Review of antibody Fv variants against a putative nucleotidyltransferase

The binder covered a helix, neighbouring strands and adjoining loops on a putative nucleotidyltransferase from Pseudomonadota, a surface mixing hydrophobic and charged residues. All structures and binding effects described here were computed, not measured.

Target sequence: MRPSIALQQHRDRIREIALSHRVTDVRVFGSVLRGEDREGSDLDLLVDPTSETTYFDLGGIQYELSELLGLRVDVLTPGSLPERFKQKVLDEAQRV

Starting Fv: VH: QVQLQESGAGLVKPSETLSLTCGVAGGSISDFAWSWIRQPPGKGLEWIGEILASGRANYNPSLKSRVTISVDTSKSQFSLKLSSVTAADTAVYYCARKDINVNRPGYFTYWGQGTLVTVSS VL: DIQMTQSPSILSASVGDRVTITCRASQSGYFYLAWYQQKPGKAPTLVIYDTDKLQSGVPSRFSGTESGTEFTLTISSLQPDDFATYYCQQNRPTRSTFGQGTKLEIK

Folding the sequences together gives this model.
């Protein structure tokens, strides 16, 4: 299943699962946003951490959503974006 | 400086459980992920899994059904158990410290010397 | 899952040569790459982190770059101490994947 289709079908569950962890927002970016995804593409998510967020909150979101959707989910924070991509991703990312 | 030392039996029979311990000296066990990585003779590196001081663990999906990693913060140690071993599990086993935070991917900054574990009938 | 494929498997070079080692991801993604050096009988040591940043104590002749799904380790003027096996490693919150290694040998 293409990640863009999975996002469309499961949008509310994706938001619910992500926000059940210690993050304040969840956005989508990358090929899914532009409709350039294909089968085998990742679902790329951007979450805003708090001072309480741990590395394993990010891993929990990745695991639970990968199980729900049957596809690879990558979870990043604004701070973890490589500098060459950071501004572009932040400008185009859309709330789930 | 942080030092890591693997210990455990170097010979394990097929179908039994491989068990190793890594002692951590010269630094805090908190604030890092503690990892096991193996290398079959003449082959590349394979990440097995990692654990936080909290006891939360992540495992390589290909090994997850057979692996348990645990931590004892009072002894500054963490351990590996790999069940139902075969000859394919013969490797040098390393423990390593993974520097982590939510804004930086983790890297293996300190490694133990490695210990060979042979699975032999 | 993202696989990391290194090339070449074996590289023969002379002291003073400029050498490059390549690591390719099976698909694109927003991840960082690290490079490790391993000498026979010893544990790996970190050379490059965050794709292009030099680890403390590593000589400046080492550098890392990326383009698309391709990541490159470069040694600008090979020294005798640089003959070793090199591994790339991609890292994510719940998983790490190593390339299969490149052995750098004296010609």
């Amino acid at each position: 299943m293409r990640p863009s289709i999975a996002l469309q079908q499961h949008r509310d569950r994706i938001r619910e699962i992500a926000l059940s962890h210690r993050v304040t927002d969840v956005r989508v970016f990358g090929s899914v946003l532009r409709g350039e995804d294909r089968e085998g593409s990742d679902l790329d998510l951007l979450v805003d951490p708090t001072s309480e967020t741990t590395y394993f909150d990010l891993g929990g979101i990745q695991y639970e959503l990968s199980e729900l959707l049957g596809l690879r989910v990558d979870v990043l924070t604004p701070g973890s974006l490589p500098e060459r991509f950071k501004q572009k991703v932040l400008d185009e990312a859309q709330r789930v | 400086q942080v030092q890591l030392q693997e210990s455990g039996a170097g010979l394990v029979k097929p179908s039994e459980t491989l068990s190793l311990t890594c002692g951590v000296a010269g630094g805090s066990i908190s604030d890092f992920a503690w990892s096991w990585i193996r290398q079959p003779p003449g082959k590349g590196l394979e990440w097995i899994g990692e654990i936080l001081a909290s006891g939360r663990a992540n495992y390589n999906p290909s090994l997850k059904s057979r692996v348990t990693i645990s931590v004892d913060t009072s002894k500054s140690q963490f351990s590996l158990k790999l069940s139902s071993v075969t000859a394919a599990d013969t490797a040098v086993y390393y423990c390593a410290r993974k520097d982590i935070n939510v804004n930086r991917p983790g890297y293996f900054t300190y490694w133990g010397q490695g210990t060979l574990v042979t699975v032999s009938s | 899952d993202i696989q990391m494929t290194q090339s070449p498997s074996i590289l023969s070079a002379s002291v003073g040569d400029r050498v490059t080692i390549t690591c390719r991801a099976s698909q694109s993604g927003y991840f960082y790459l690290a490079w490790y050096q391993q000498k026979p009988g010893k544990a790996p040591t970190l050379v490059i982190y965050d794709t292009d940043k030099l680890q403390s104590g590593v000589p400046s002749r080492f550098s890392g770059t990326e383009s698309g799904t391709e990541f490159t380790l470069t040694i600008s003027s090979l020294q005798p101490d640089d003959f070793a096996t090199y591994y790339c490693q991609q890292n994510r919150p719940t998983r790490s994947t190593f390339g299969q290694g490149t052995k750098l040998e004296i010609k």

Numbering is sequential along each chain. Binder residues are marked heavy or light, and unmarked residues belong to the target. Initially, CDR-H2 sat against F56, CDR-H3 reached Y55 and T77, CDR-L1 covered F29, P82 and F85, and CDR-L3 faced D42, R72 and D74. Each variant was compared with the parent sequence, meaning the best design at that point.

Light N91G removed a CDR-L3 side chain that only grazed Y55. When it was modeled, the complex was essentially unaffected, and the parent sequence stayed. Glycine made no lasting contact, suggesting that the asparagine had contributed little.

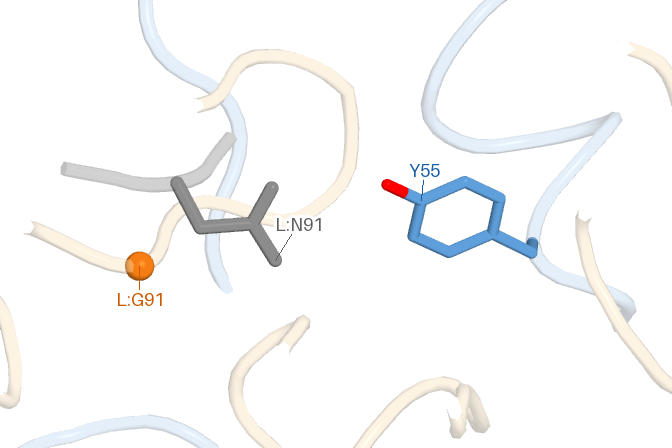
Light N91G beside Y55, with the old side chain gray, the new one orange and the target blue. Each close-up shows one of several predicted models, with close polar atoms joined by dashes; only those that persist from model to model count as bonds in the text.

Heavy R56Y replaced a CDR-H2 arginine that lay against F56. Predicted binding far surpassed that of the parent sequence, and the swap was kept. The tyrosine rested on G59, G60 and Y63. Glycines leave a helix surface exposed, which probably suited a flat ring better than a flexible, charged chain.

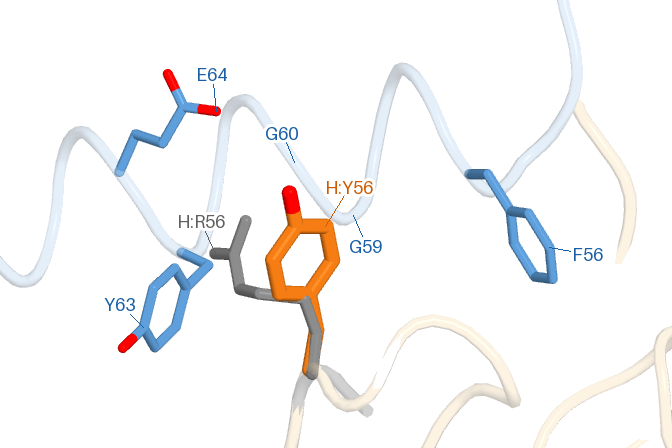
Heavy R56Y near F56, G59, G60 and Y63, with the old binder laid onto the new pose.

Heavy N101Y was combined with light G29I, light Y32W and light R95D. The first two positions had skimmed Y55 and the R84 loop, respectively. Light Y32 had touched P82 and hydrogen-bonded to the S80 backbone, and light R95 had met R72. Modeled binding was far weaker, and the variant was dropped. No reliable pose emerged, so contacts could not explain the loss.

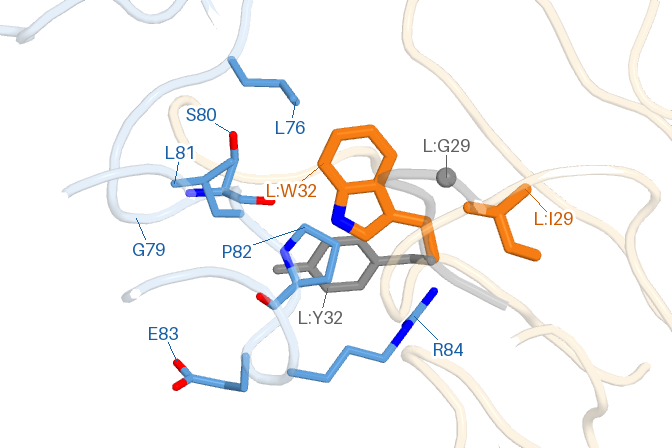
Light Y32W and light G29I near S80, P82 and R84, laid onto the earlier design's pose.

Heavy S54N enlarged a CDR-H2 serine that scarcely reached F56. Following the swap, the target was predicted to be bound better, and this became the parent sequence. Asparagine settled against F56, so its extra reach likely helped cover that ring.

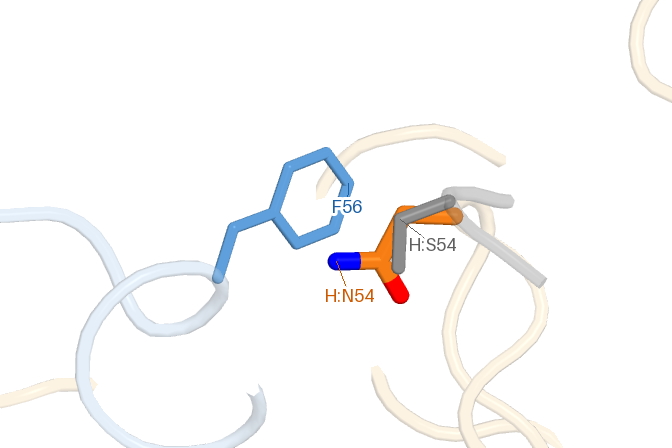
Heavy S54N beside F56.

Heavy Y56R and light T94D replaced the tyrosine on G59, G60 and Y63 and a CDR-L3 threonine that touched Q62 and R72 and hydrogen-bonded to D74. With both in place, computed binding fell sharply, and neither was kept. The pose shifted, the arginine merely brushed G60, and the aspartate retained only Q62. Losing either the helix packing or the D74 bonds could have mattered.

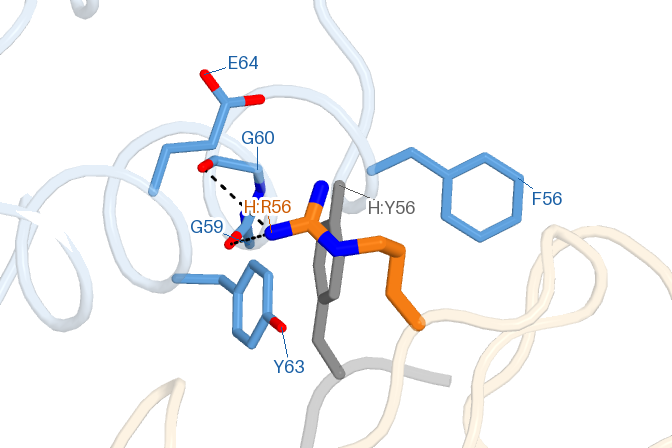
Heavy Y56R near G59, G60 and Y63.

Heavy Y56L changed that same helix-facing tyrosine alone. The modeled complex was greatly destabilized, so tyrosine stayed. Leucine touched G59 but missed G60 and Y63, suggesting that hydrophobicity could not substitute for the ring's breadth.

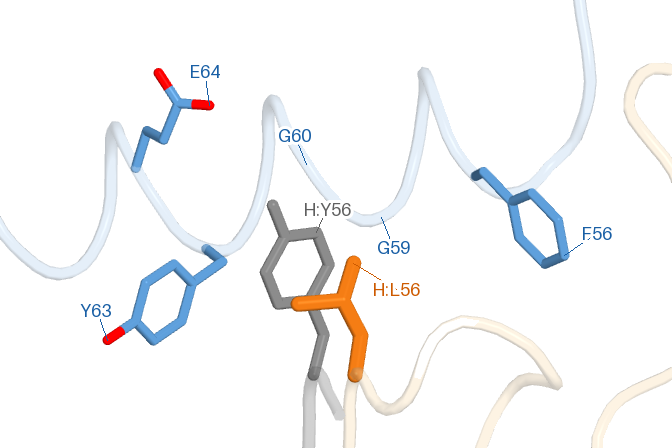
Heavy Y56L near G59, G60 and Y63.

Heavy R104G removed a CDR-H3 arginine at the fringe of G79 and S80. Predicted binding trailed that of the parent sequence, which was retained. Contacts at this position were unchanged and did not explain the result, though glycine may have loosened the loop.

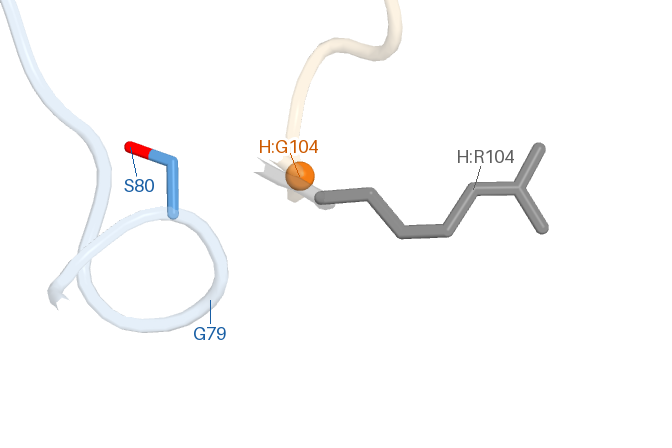
Heavy R104G beside G79 and S80.

Heavy N54Q came with light Y30F, light D50L and light P93D. Heavy N54 had touched F56, while light Y30 had lain against F29, G30, F85 and V89 and hydrogen-bonded to E92. Light D50 had grazed P82 and E83, and light P93 had rested on D74 and L76. The computed interaction was far weaker, and the set was discarded. Glutamine still met F56, phenylalanine lost G30 and E92, and leucine found no stable partner. The new aspartate paired with R72 but sat near D74, so repulsion was one plausible cost.

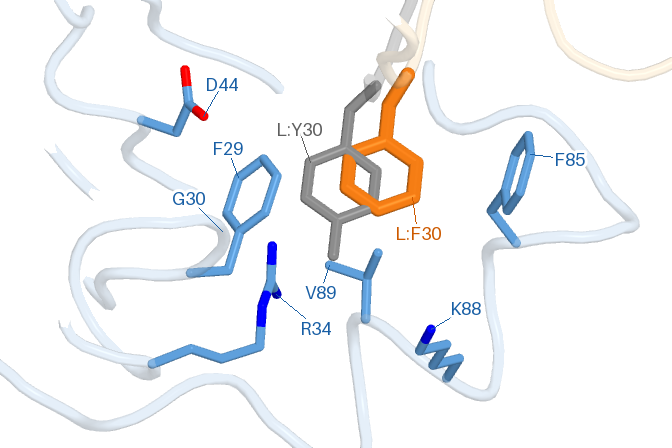
Light Y30F among F29, G30, F85 and V89.

Heavy L52F and light T94D changed a CDR-H2 leucine on Y55 and F56 and the threonine bonded to D74. The target was expected to be bound far worse, and the parent sequence stood. Phenylalanine kept only Y55, and heavy Y56 lost G60 and Y63. The aspartate traded the D74 bonds for a salt bridge to R72. Both variants carrying light T94D fared badly, but neither isolated it.

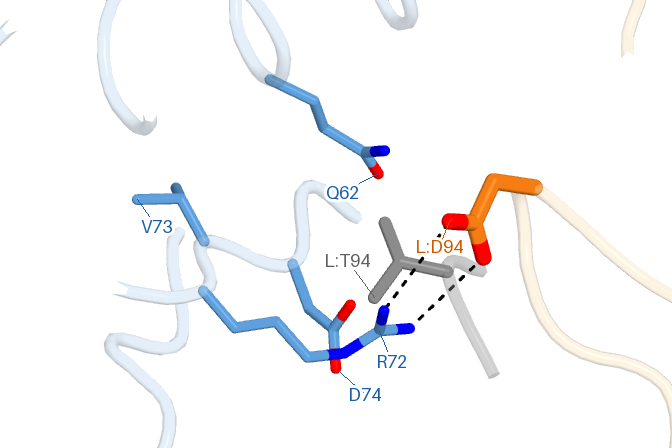
Light T94D near Q62, R72 and D74.

Heavy L52G and light P93S replaced the same leucine and the proline on D74 and L76. Predicted binding fell, and both were left behind. In a shifted pose, serine hydrogen-bonded to D74, but glycine hardly reached F56 and heavy N54 lost it too. The new polar contact apparently did not repay the lost packing.

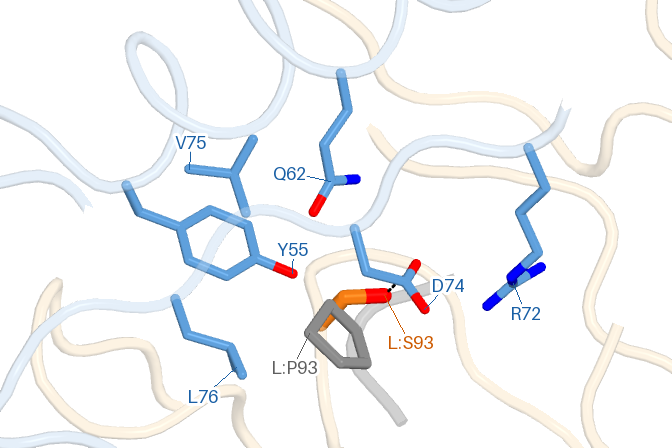
Light P93S near D74 and L76.

Heavy L52Q was paired with light F31Y, altering the leucine on Y55 and F56 and a CDR-L1 residue whose backbone bonded to R84. When modeled, the complex was destabilized, and the pair was rejected. Both positions kept their partners, leaving the cause unclear, although a polar amide may have suited the target's rings less well than leucine.

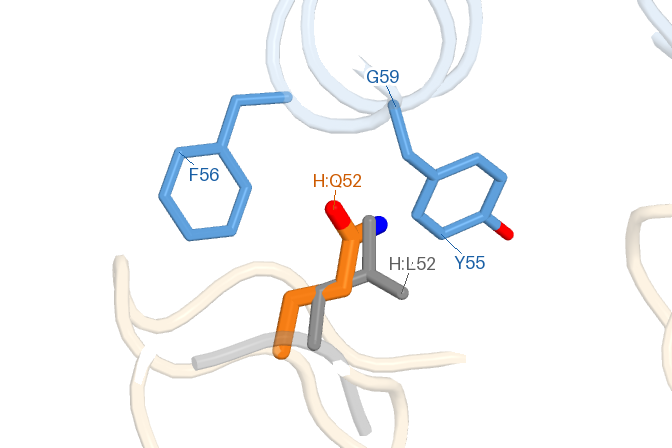
Heavy L52Q beside Y55 and F56.

Heavy R104S shortened the arginine bordering G79 and S80. Predicted binding resembled that of the parent sequence, which remained in place. Serine made equally marginal contact, so the earlier glycine penalty more likely reflected backbone freedom than lost charge.

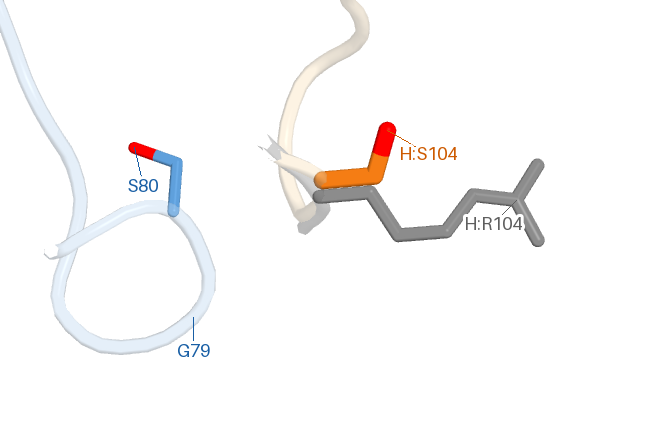
Heavy R104S beside G79 and S80.

Light Y32V replaced a CDR-L1 tyrosine that touched L76, S80 and P82 and bonded to the S80 backbone. The modeled interaction was about as strong as before, and the swap was not adopted. Valine kept only P82, while a new backbone hydrogen bond from light G29 to R84 may have compensated.

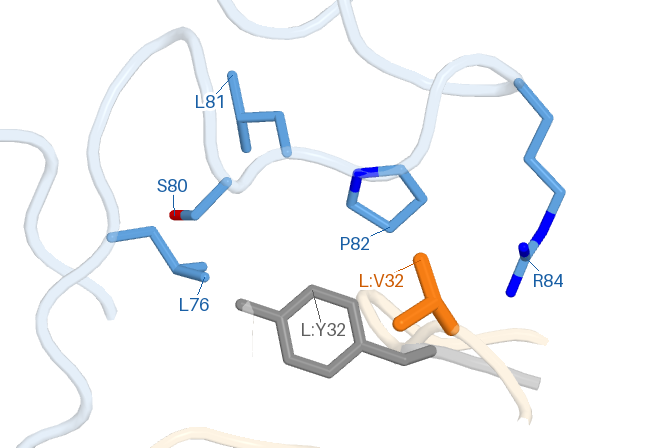
Light Y32V near L76, S80 and P82.

Heavy N58F and heavy N101D replaced a CDR-H2 asparagine without a lasting contact and a CDR-H3 asparagine that grazed Y55. The target was predicted to be bound better, and both were carried forward. Phenylalanine lay on G59 and Y63, heavy Y56 gained a hydrogen bond to E64, and the aspartate stayed peripheral. Added aromatic cover of the helix seemed the likelier cause, though the swaps were not tested separately.

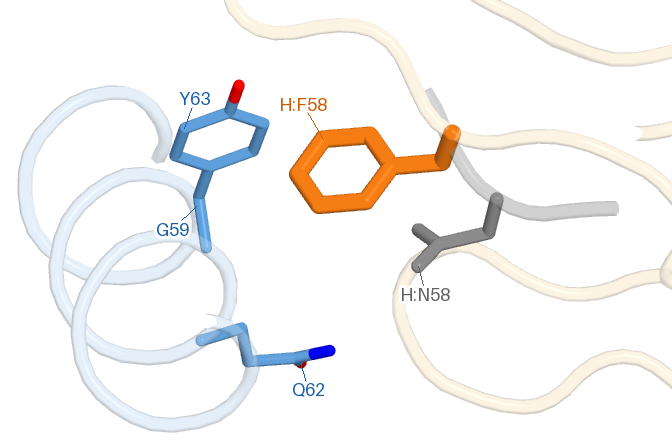
Heavy N58F near G59, Q62 and Y63.

Heavy R104S and heavy P105I were joined by light T51V and light R95I. Heavy R104 had skimmed S80, heavy P105 had lacked a steady partner, light T51 had brushed R84, and light R95 had pressed against R72. With these in place, computed binding rose, giving a new parent sequence. Heavy I105 reached L76, light I95 kept the R72 contact, and the other two remained marginal. New hydrophobic packing and the removal of a positive charge beside R72 were both plausible contributors.

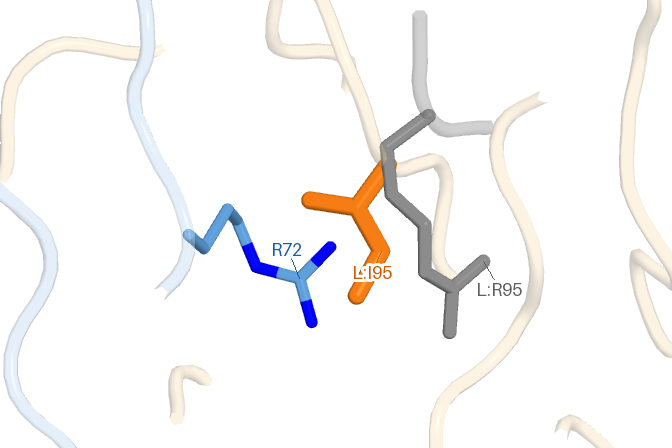
Light R95I beside R72.

Heavy S104L and heavy F108L were tried with light Y32T and light I95R. The heavy positions had made little or no contact, light Y32 had engaged S80 through P82, and light I95 had touched R72. Modeled stability was about unchanged, so the parent sequence stayed. Heavy L104 reached T54 and L58, heavy L108 and light T32 had no steady partner, and light R95 still met R72. Gains and losses may have cancelled.

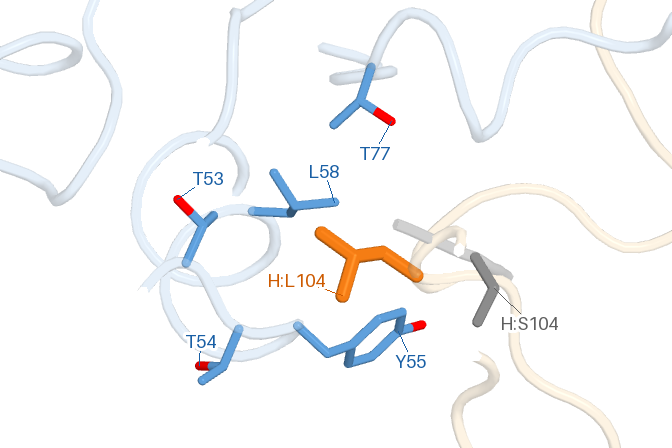
Heavy S104L near T54 and L58, with the old binder laid onto the new pose.

Heavy S104P replaced the serine at the edge of G79 and S80. Predicted binding trailed that of the parent sequence, and serine was retained. The unchanged contacts offered no explanation. Like glycine, proline has unusual backbone preferences and may have disfavored the loop's bound shape.

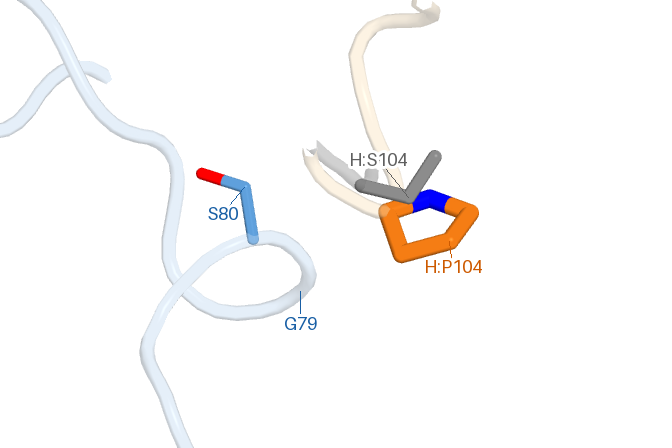
Heavy S104P beside G79 and S80.

Heavy A53V enlarged a CDR-H2 alanine resting on F56. The computed interaction was about as strong as in the parent sequence, which was kept. Valine touched the same ring, and its extra bulk apparently added little.

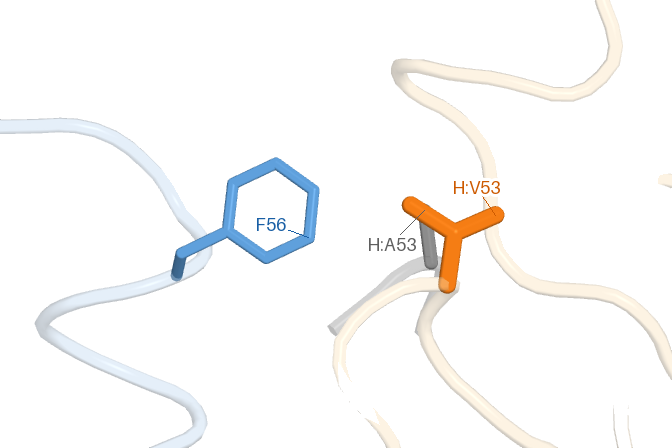
Heavy A53V beside F56.

The best design overall carried S54N, R56Y, N58F, N101D, R104S and P105I in the heavy chain, and T51V and R95I in the light chain. It was predicted to bind far better than the start, with a confidently modeled interface.

Final Fv: VH: QVQLQESGAGLVKPSETLSLTCGVAGGSISDFAWSWIRQPPGKGLEWIGEILANGYAFYNPSLKSRVTISVDTSKSQFSLKLSSVTAADTAVYYCARKDIDVNSIGYFTYWGQGTLVTVSS VL: DIQMTQSPSILSASVGDRVTITCRASQSGYFYLAWYQQKPGKAPTLVIYDVDKLQSGVPSRFSGTESGTEFTLTISSLQPDDFATYYCQQNRPTISTFGQGTKLEIK

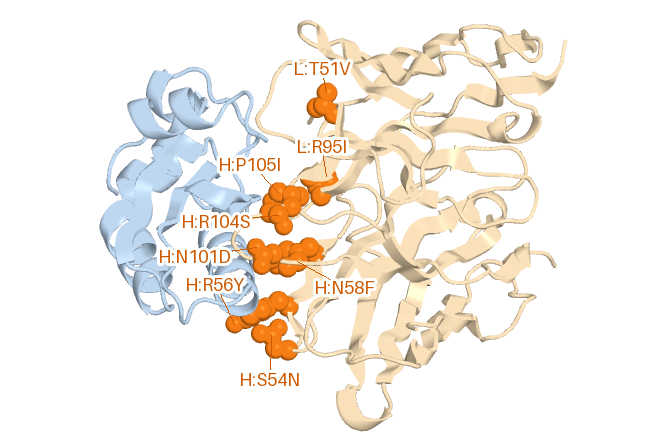
The final complex, with the target pale blue, the binder pale orange and side chains that differ from the start as orange spheres.

The predictions favored aromatic cover of the helix around G59, G60 and Y63, most clearly by heavy Y56 and probably also by heavy F58. Around Y55 and F56, they favored asparagine over serine at heavy 54, and every variant that replaced heavy L52 lost ground, though always alongside another swap. Combined swaps also supported hydrophobic heavy I105 on L76, uncharged light P93, light T94 and light I95 along the R72 to L76 stretch, and aromatic light Y30 against F29 and F85. Light 32, light 91 and heavy 53 tolerated some change. The predictions argued against arginine or leucine at heavy 56, glycine or proline at heavy 104 and, less certainly, aspartate at light 93 to 95, where the positive R72 lay close to the negative D74.